# Fitting a minibinder to an ASCH domain

An exposed strand edge poses a chemical problem: its backbone needs hydrogen-bond partners, while nearby side chains may be greasy or charged. This site, on an ASCH domain-containing protein from Bacillales, offered such an edge between a hydrophobic patch and several acidic residues. All structures and binding outcomes described here were computed, not measured.

Target: MLAHLVITGKKTATCSLYKLYALDGEALPEVGQLDVVLDSTDSPVAIIKNKSVEIKKMNEVDESFAIAEGEGDCSYQYWWDEHVKFFSNIVKEYDETFTTDDLLVCERFEVVYPK

Starting binder, 64 residues: MAEEWRELTEEDLERLAERFRERYGDPNYRERFEAILDIAPGARYSIAPVRHSPGLIRLRIRRR

The two are predicted to dock like this:
Amino acid sequence: MLAHLVITGKKTATCSLYKLYALDGEALPEVGQLDVVLDSTDSPVAIIKNKSVEIKKMNEVDESFAIAEGEGDCSYQYWWDEHVKFFSNIVKEYDETFTTDDLLVCERFEVVYPK
Amino acid sequence: MAEEWRELTEEDLERLAERFRERYGDPNYRERFEAILDIAPGARYSIAPVRHSPGLIRLRIRRR
């Protein structure tokens, strides 16, 4: 479902938990990187290109970013509640804790295909 | 990074292009896809799943 939001232009941002990159030995995303977006059947639906990468505390993310994530009713509160839930759960796989002082990797992107 | 990166093959490119053609019906999708990647003779690419991508399934492509 989120892939549809990308194709329609409703979703132009995504975020992830910064500390997990080092724990997994993965490089951070970069401006200009190209990603193929897949749907739930692993079929490619779009190509996106990163326009910006910002690292900031979750509690410093503003409403404009929550709107760009395009999830739910696009409200900050919906974005906040869903991401607190998601990040709190995923850190358990790493024996870590999550608080809203943790850094997020905030990506903004554009659809470059289809045009 | 020792990880999931592998070389993107011509077969991979063909499969991606065919899937886009099927979805959008544009007979020039292969050429458009290659233009986006800036394909040049001898260019090599790597592909890997994006691990930290909540709610969005992505494959990352980088030129080598």

Each mutant was built on the running best and compared with it.

## The helical face

Within the binder, Tyr24Arg and Arg51Gly together greatly decreased predicted affinity. Tyr24, on the first helix, had hydrogen-bonded to the target's Val45 backbone and packed against its Tyr113 and Pro114. Arginine reached the target's Thr41 instead, and the whole pose shifted. In the binder's long loop, Gly51 gave up a salt bridge to the target's Asp24. Either loss could have contributed.

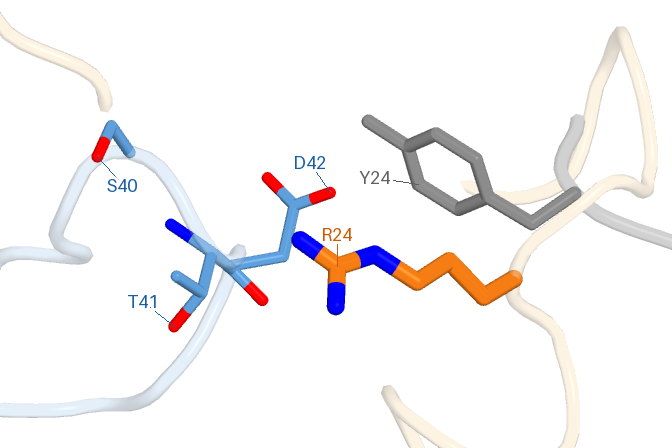
Tyr24Arg near the target's Ser40, Thr41 and Asp42, with the old binder laid onto the new pose, the old side chain gray, the new one orange and target residues blue. Throughout, dashed lines are the polar contacts of just the one model drawn; the description keeps to bonds found in a majority of the models.

The modelled grip of the Tyr29Ala mutant tightened, making it the running best. This second-helix tyrosine had leaned on the target's Tyr113. Alanine hardly reached it, but the binder's Asp26 now hydrogen-bonded to Tyr113, suggesting that removing the ring made room for a polar partner.

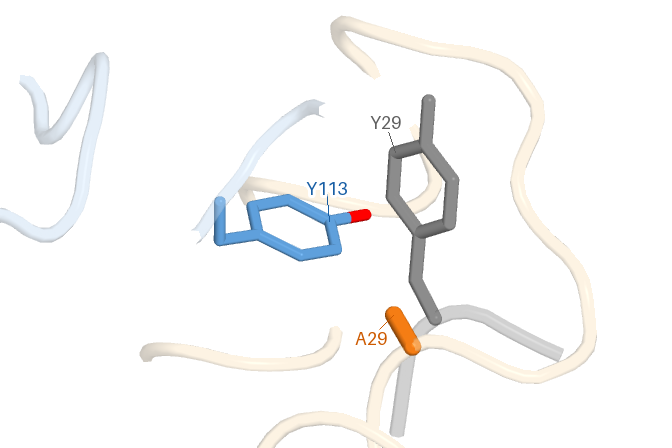
Tyr29Ala beside the target's Tyr113.

## The loops and the strand edge

Following Glu3Arg and Ile57Pro, the binder was predicted to bind more tightly, and both mutations were carried forward. Glu3, near the N-terminus, had sat close to the target's Glu26. Arginine made no lasting contact but removed that like-charge pairing, and the binder's Trp5 settled against Glu26. Pro57 kept isoleucine's packing and backbone hydrogen bond with the target's Leu38, and may have stiffened the entry to the binder's pairing strand. Neither mutation was tested alone.

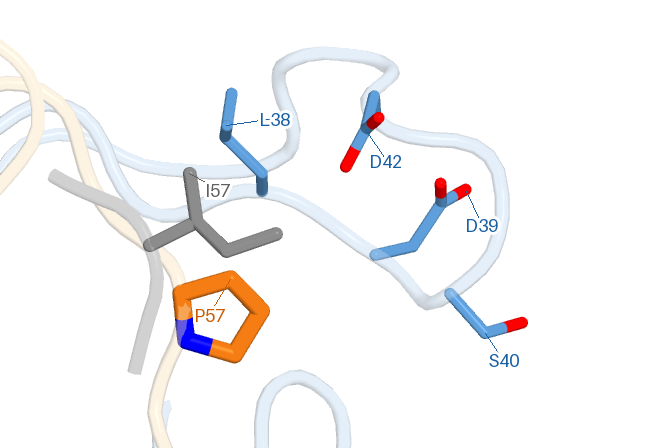
Ile57Pro near the target's Leu38, Asp39, Ser40 and Asp42.

Ser53Arg was expected to weaken the complex. The loop serine had hydrogen-bonded to the target's Cys15 backbone, whereas arginine only grazed its Phe86. Hydrogen bonds from the binder's Ile61 and Arg62 were also lost, so the long side chain may have disturbed the fit beyond the loop.

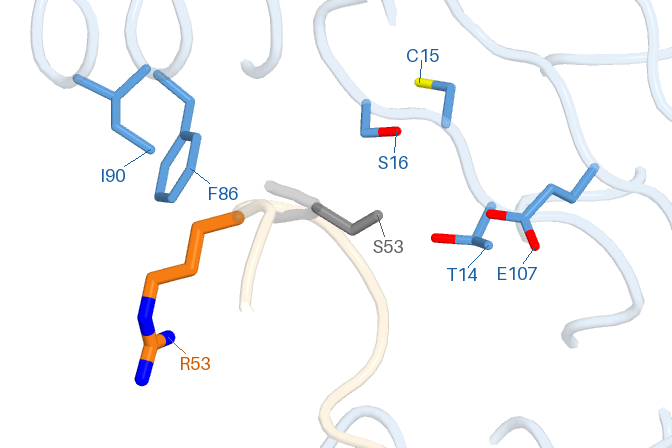
Ser53Arg near the target's Cys15, Ser16 and Phe86.

Leu56Gln with Arg58Ala decreased the binder's computed affinity. Leu56, in the loop, had nestled among the target's Leu2, Val6, Lys11 and Val37. Glutamine added backbone hydrogen bonds but lost Val6 and Lys11. On the strand, Ala58 could not replace arginine's salt bridges to the target's Asp35 and Glu107. The new hydrogen bonds apparently did not repay these losses.

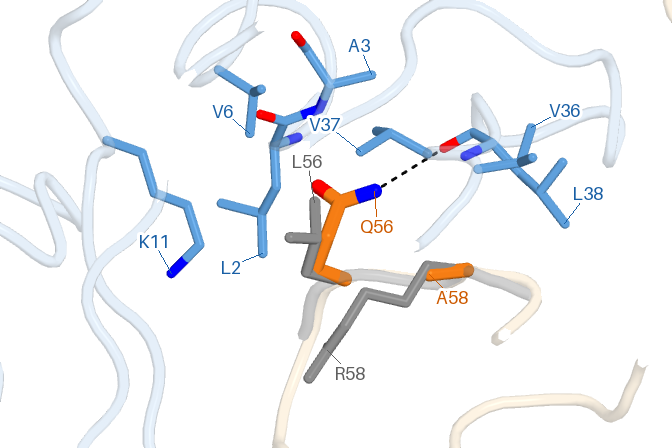
Leu56Gln and Arg58Ala near the target's Leu2, Val6, Lys11, Val37 and Leu38.

The predicted grip of the Ile36Met, Pro57Leu mutant loosened. From the second helix, Ile36 had touched the target's Leu34, Ile47, Val112 and Tyr113, and methionine let go of Leu34. Leu57 kept the backbone bond to the target's Leu38 but no longer packed against it. Both replacements were hydrophobic, which pointed to shape as the likely problem.

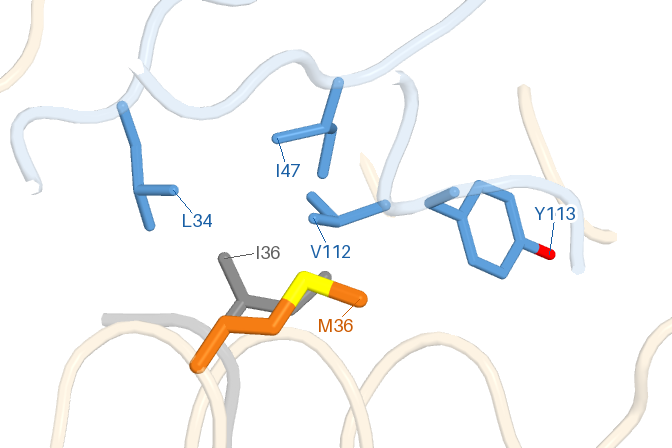
Ile36Met among the target's Leu34, Ile47, Val112 and Tyr113.

After Leu16Lys and Arg51Gln, the binder was expected to bind less tightly. Lys16, on the first helix, still packed against the target's Pro44, but brought a charge to a nonpolar contact. Neutral Gln51 lost the salt bridge to the target's Asp24. The two effects could not be separated.

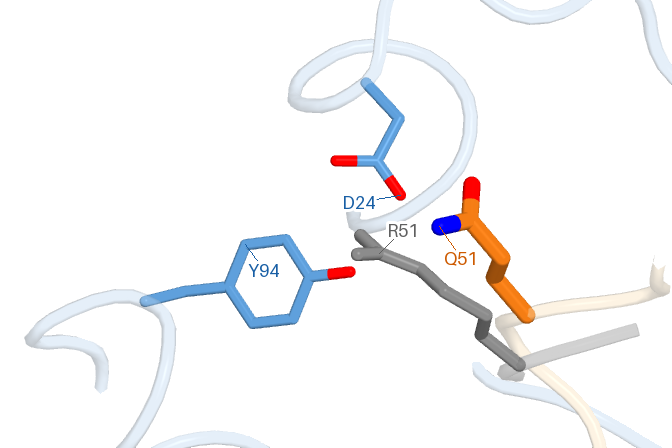
Arg51Gln near the target's Asp24 and Tyr94.

## The hydrophobic patch and the strand's end

Ile36Leu was predicted to weaken the complex. Leucine kept its packing with the target's Val112 but lost Leu34, Ile47 and Tyr113. The two side chains are isomers, so isoleucine's branch next to the backbone probably suited this patch better.

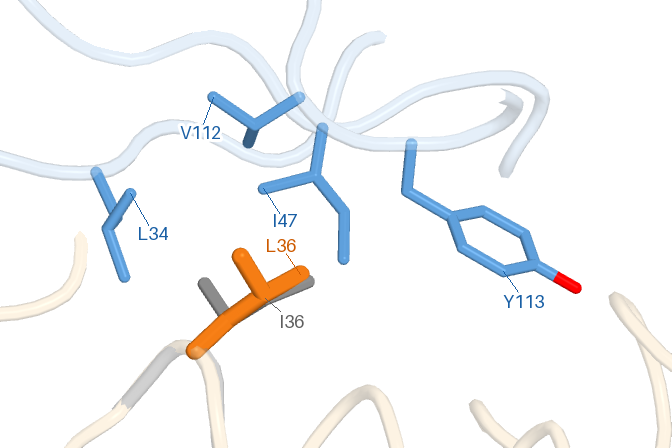
Ile36Leu against the target's Leu34, Ile47, Val112 and Tyr113.

Combining Ile36Leu with Arg62Met decreased modelled affinity. Leu36 again packed only on the target's Val112. At the end of the binder's strand, Arg62 had hydrogen-bonded to the target's Gln33 and Ala27 backbone, which methionine's side chain could not do.

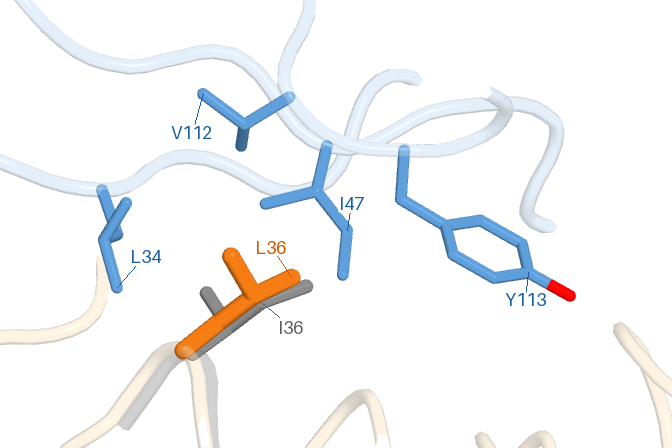
Ile36Leu, from the double mutant, near the target's Leu34, Ile47, Val112 and Tyr113.

The computed grip of the Phe20Leu, Arg58His mutant loosened. From the first helix, Phe20 had spread across the target's Val36, Pro44, Val45, Ala46, Ile47 and Tyr113. The smaller leucine lost Val36, Ala46 and Ile47. His58 still touched the target's Asp35, but this shorter, mostly neutral residue formed no salt bridge. Both changes plausibly hurt.

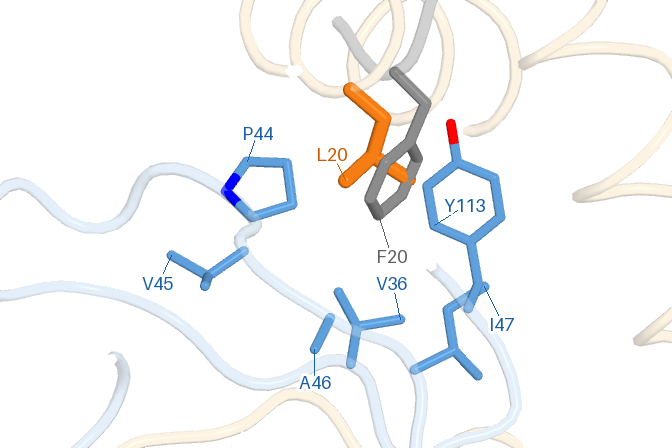
Phe20Leu over the target's Val36, Pro44, Val45, Ala46, Ile47 and Tyr113.

With Arg62Met alone, the binder was predicted to bind less tightly. The hydrogen bonds to the target's Ala27 and Gln33 disappeared with no notable change elsewhere, suggesting that arginine's donor groups mattered in their own right.

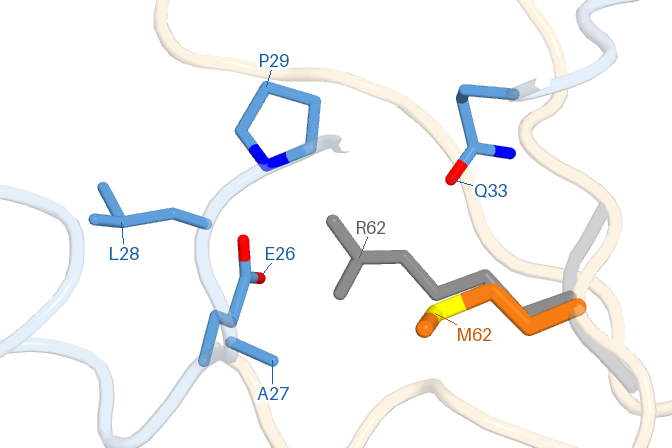
Arg62Met near the target's Ala27, Leu28 and Gln33.

Phe33Ile with Leu37Ile was expected to strengthen the complex, and this mutant became the running best. On the second helix, Ile33 largely gave up phenylalanine's contact with the target's Ile47, while position 37 only brushed the target's Leu34 before and after. The binder's Leu16 gained packing on the target's Val36. The helices may have seated better, but the mutated residues' own contacts did not explain the gain.

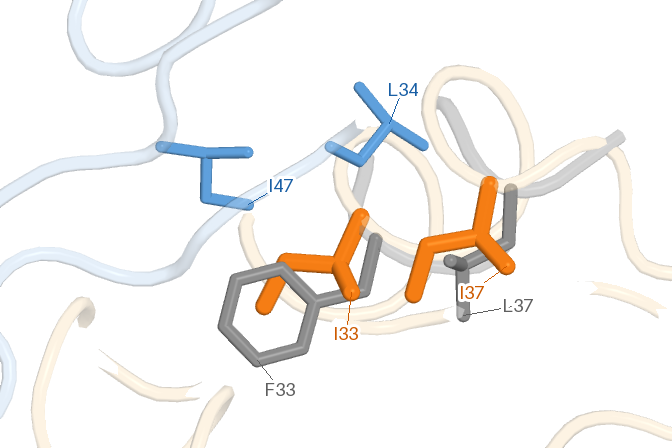
Phe33Ile and Leu37Ile near the target's Leu34 and Ile47.

## The rim and the second helix

Within the binder, Ala2Ser and Arg51Tyr left predicted affinity about the same and were not kept. Position 2 barely reached the target's Asp24 either way. Arg51 no longer formed its salt bridge in this running best, and tyrosine merely skimmed the target's Phe86 and Ile90, so little seemed to be at stake.

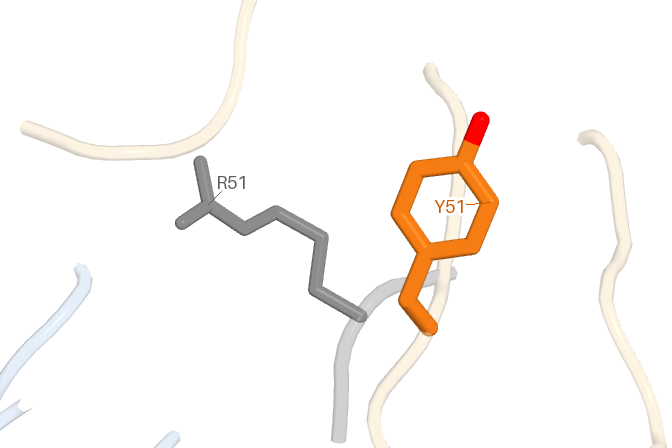
Arg51Tyr, with no target residue close enough to be drawn.

The modelled grip of the Ile36Leu, Ser53His mutant loosened. Leu36 lost the target's Leu34 and Ile47, while His53 traded serine's packing on the target's Ser16 for glancing contacts. The salt bridge from the binder's Arg58 to the target's Glu107 also broke. Leucine had been unfavorable alone, so histidine's share was uncertain.

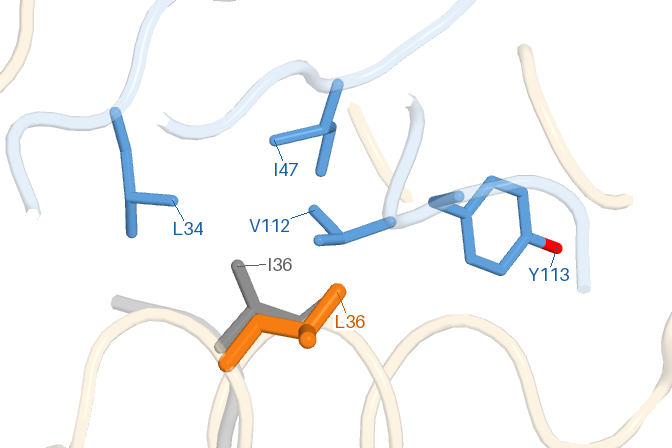
Ile36Leu facing the target's Leu34, Ile47, Val112 and Tyr113.

Following Ala2Ser and Ala29Phe, the binder was expected to bind less tightly. Ser2 remained peripheral. Phe29 put a ring back against the target's Tyr113, and the binder's Ile36 lost contact with the target's Leu34. Since tyrosine had also fared worse than alanine here, crowding at position 29 was the likelier cause.

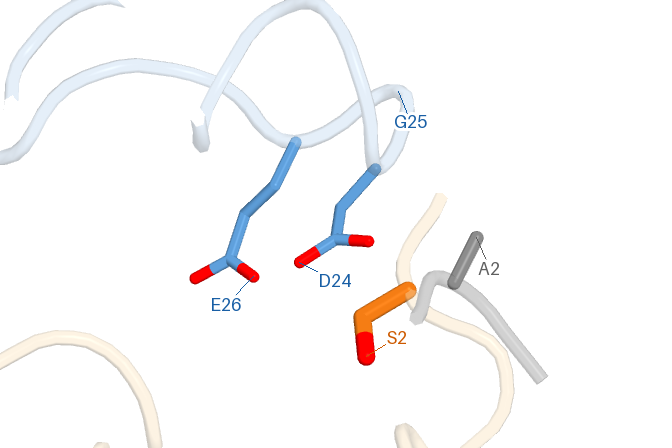
Ala2Ser near the target's Asp24, Gly25 and Glu26.

Ile37Arg was predicted to weaken the complex greatly. Both side chains made only faint contact with the target's Leu34, although the binder's Arg62 lost hydrogen bonds to the target's Leu28 backbone and Gln33. Contacts at position 37 did not explain so large a drop. A charge there may have upset the binder's own packing.

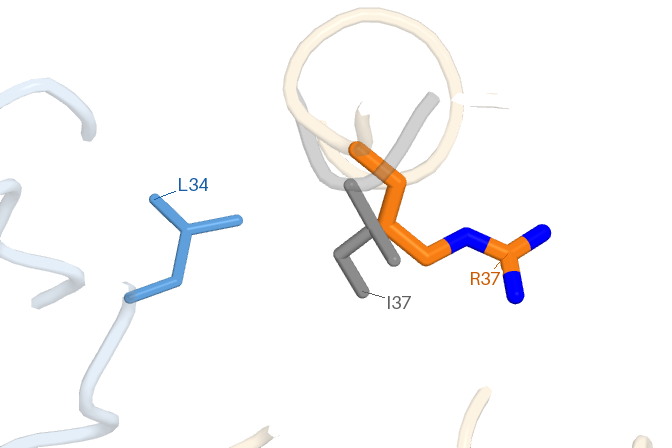
Ile37Arg beside the target's Leu34.

His52Tyr did not appreciably alter computed affinity and was not kept. Like the loop histidine, tyrosine packed against the target's Leu20, Tyr21 and Asp24 and hydrogen-bonded to Asp24. It also reached the target's Glu26, without evident benefit. Either polar ring seemed adequate.

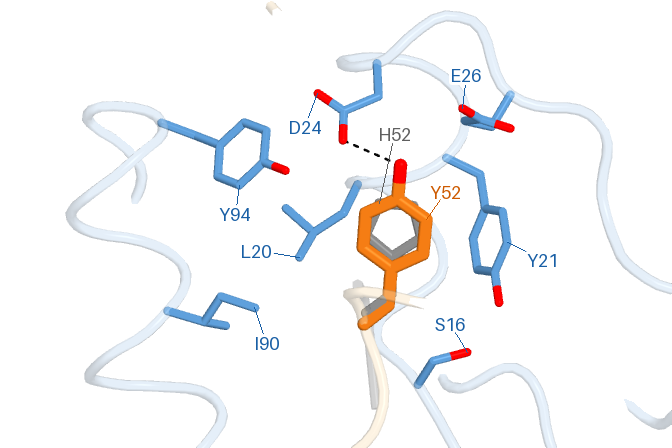
His52Tyr near the target's Leu20, Tyr21, Asp24 and Glu26.

The predicted grip of the Leu16Lys, Ser53Pro mutant loosened. Leu16 had packed on the target's Val36 and Pro44, whereas lysine scarcely touched Pro44. Pro53 extended serine's contact with the target's Ser16 to Thr14 and Cys15, but neighboring loop contacts rearranged. Lost nonpolar packing or a reshaped loop could have been responsible.

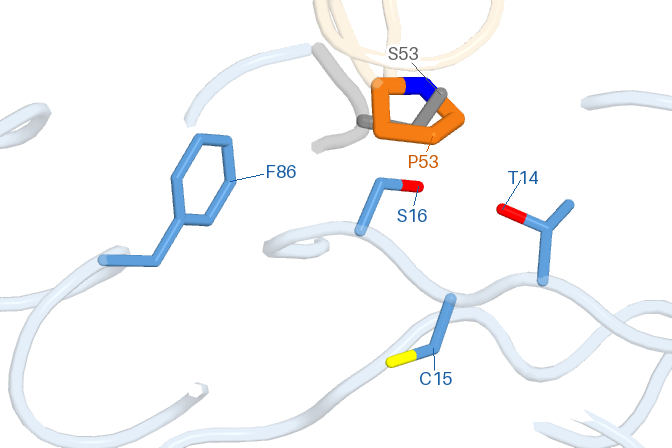
Ser53Pro near the target's Thr14, Cys15, Ser16 and Phe86.

After Ile36Tyr and Arg51Lys, the binder was expected to bind far less tightly. Tyr36 hydrogen-bonded to the target's Val112 backbone but lost its Leu34 and Ile47, as though the ring were too large to sit in the patch. Lys51 restored a salt bridge to the target's Asp24, which did not rescue the pair.

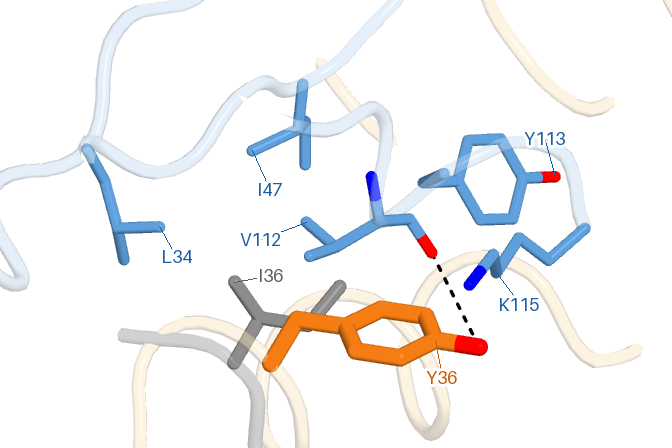
Ile36Tyr near the target's Leu34, Ile47, Val112 and Tyr113.

## The whole interface

The best design carried Glu3Arg, Tyr29Ala, Phe33Ile, Leu37Ile and Ile57Pro. It was predicted to bind far better than the starting binder, with a confidently modelled interface.

Final binder: MAREWRELTEEDLERLAERFRERYGDPNARERIEAIIDIAPGARYSIAPVRHSPGLPRLRIRRR

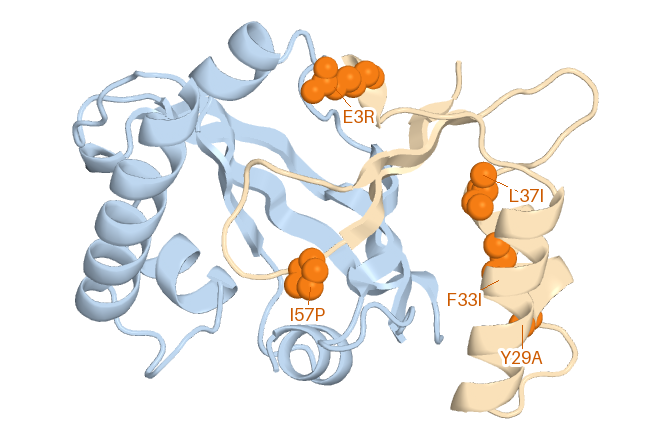
The final complex, with the target pale blue, the binder pale orange and side chains that differ from the start as orange spheres.

The predictions favored a binder whose positions 57, 59 and 61 paired with the target's backbone at Leu38, Val36 and Leu34. Alongside them, the binder's Arg58 and Arg60 met the target's Asp35 and Glu107, and Arg62 supplied hydrogen-bond donors near the target's Ala27 and Gln33.

On the hydrophobic patch, the clearest preference was for isoleucine at binder position 36. Evidence from paired mutations also supported leucines at 16 and 56 and aromatic rings at 20 and 24. Elsewhere in the binder, the models favored a small residue at 29, serine at 53, and histidine or tyrosine at 52. Isoleucines at 33 and 37 were favored as a pair, as were Arg3 and Pro57.

The predictions argued against arginine at binder positions 37 or 53, a ring at 29, stripping the strand of its arginines, and trading close nonpolar packing for an extra polar contact.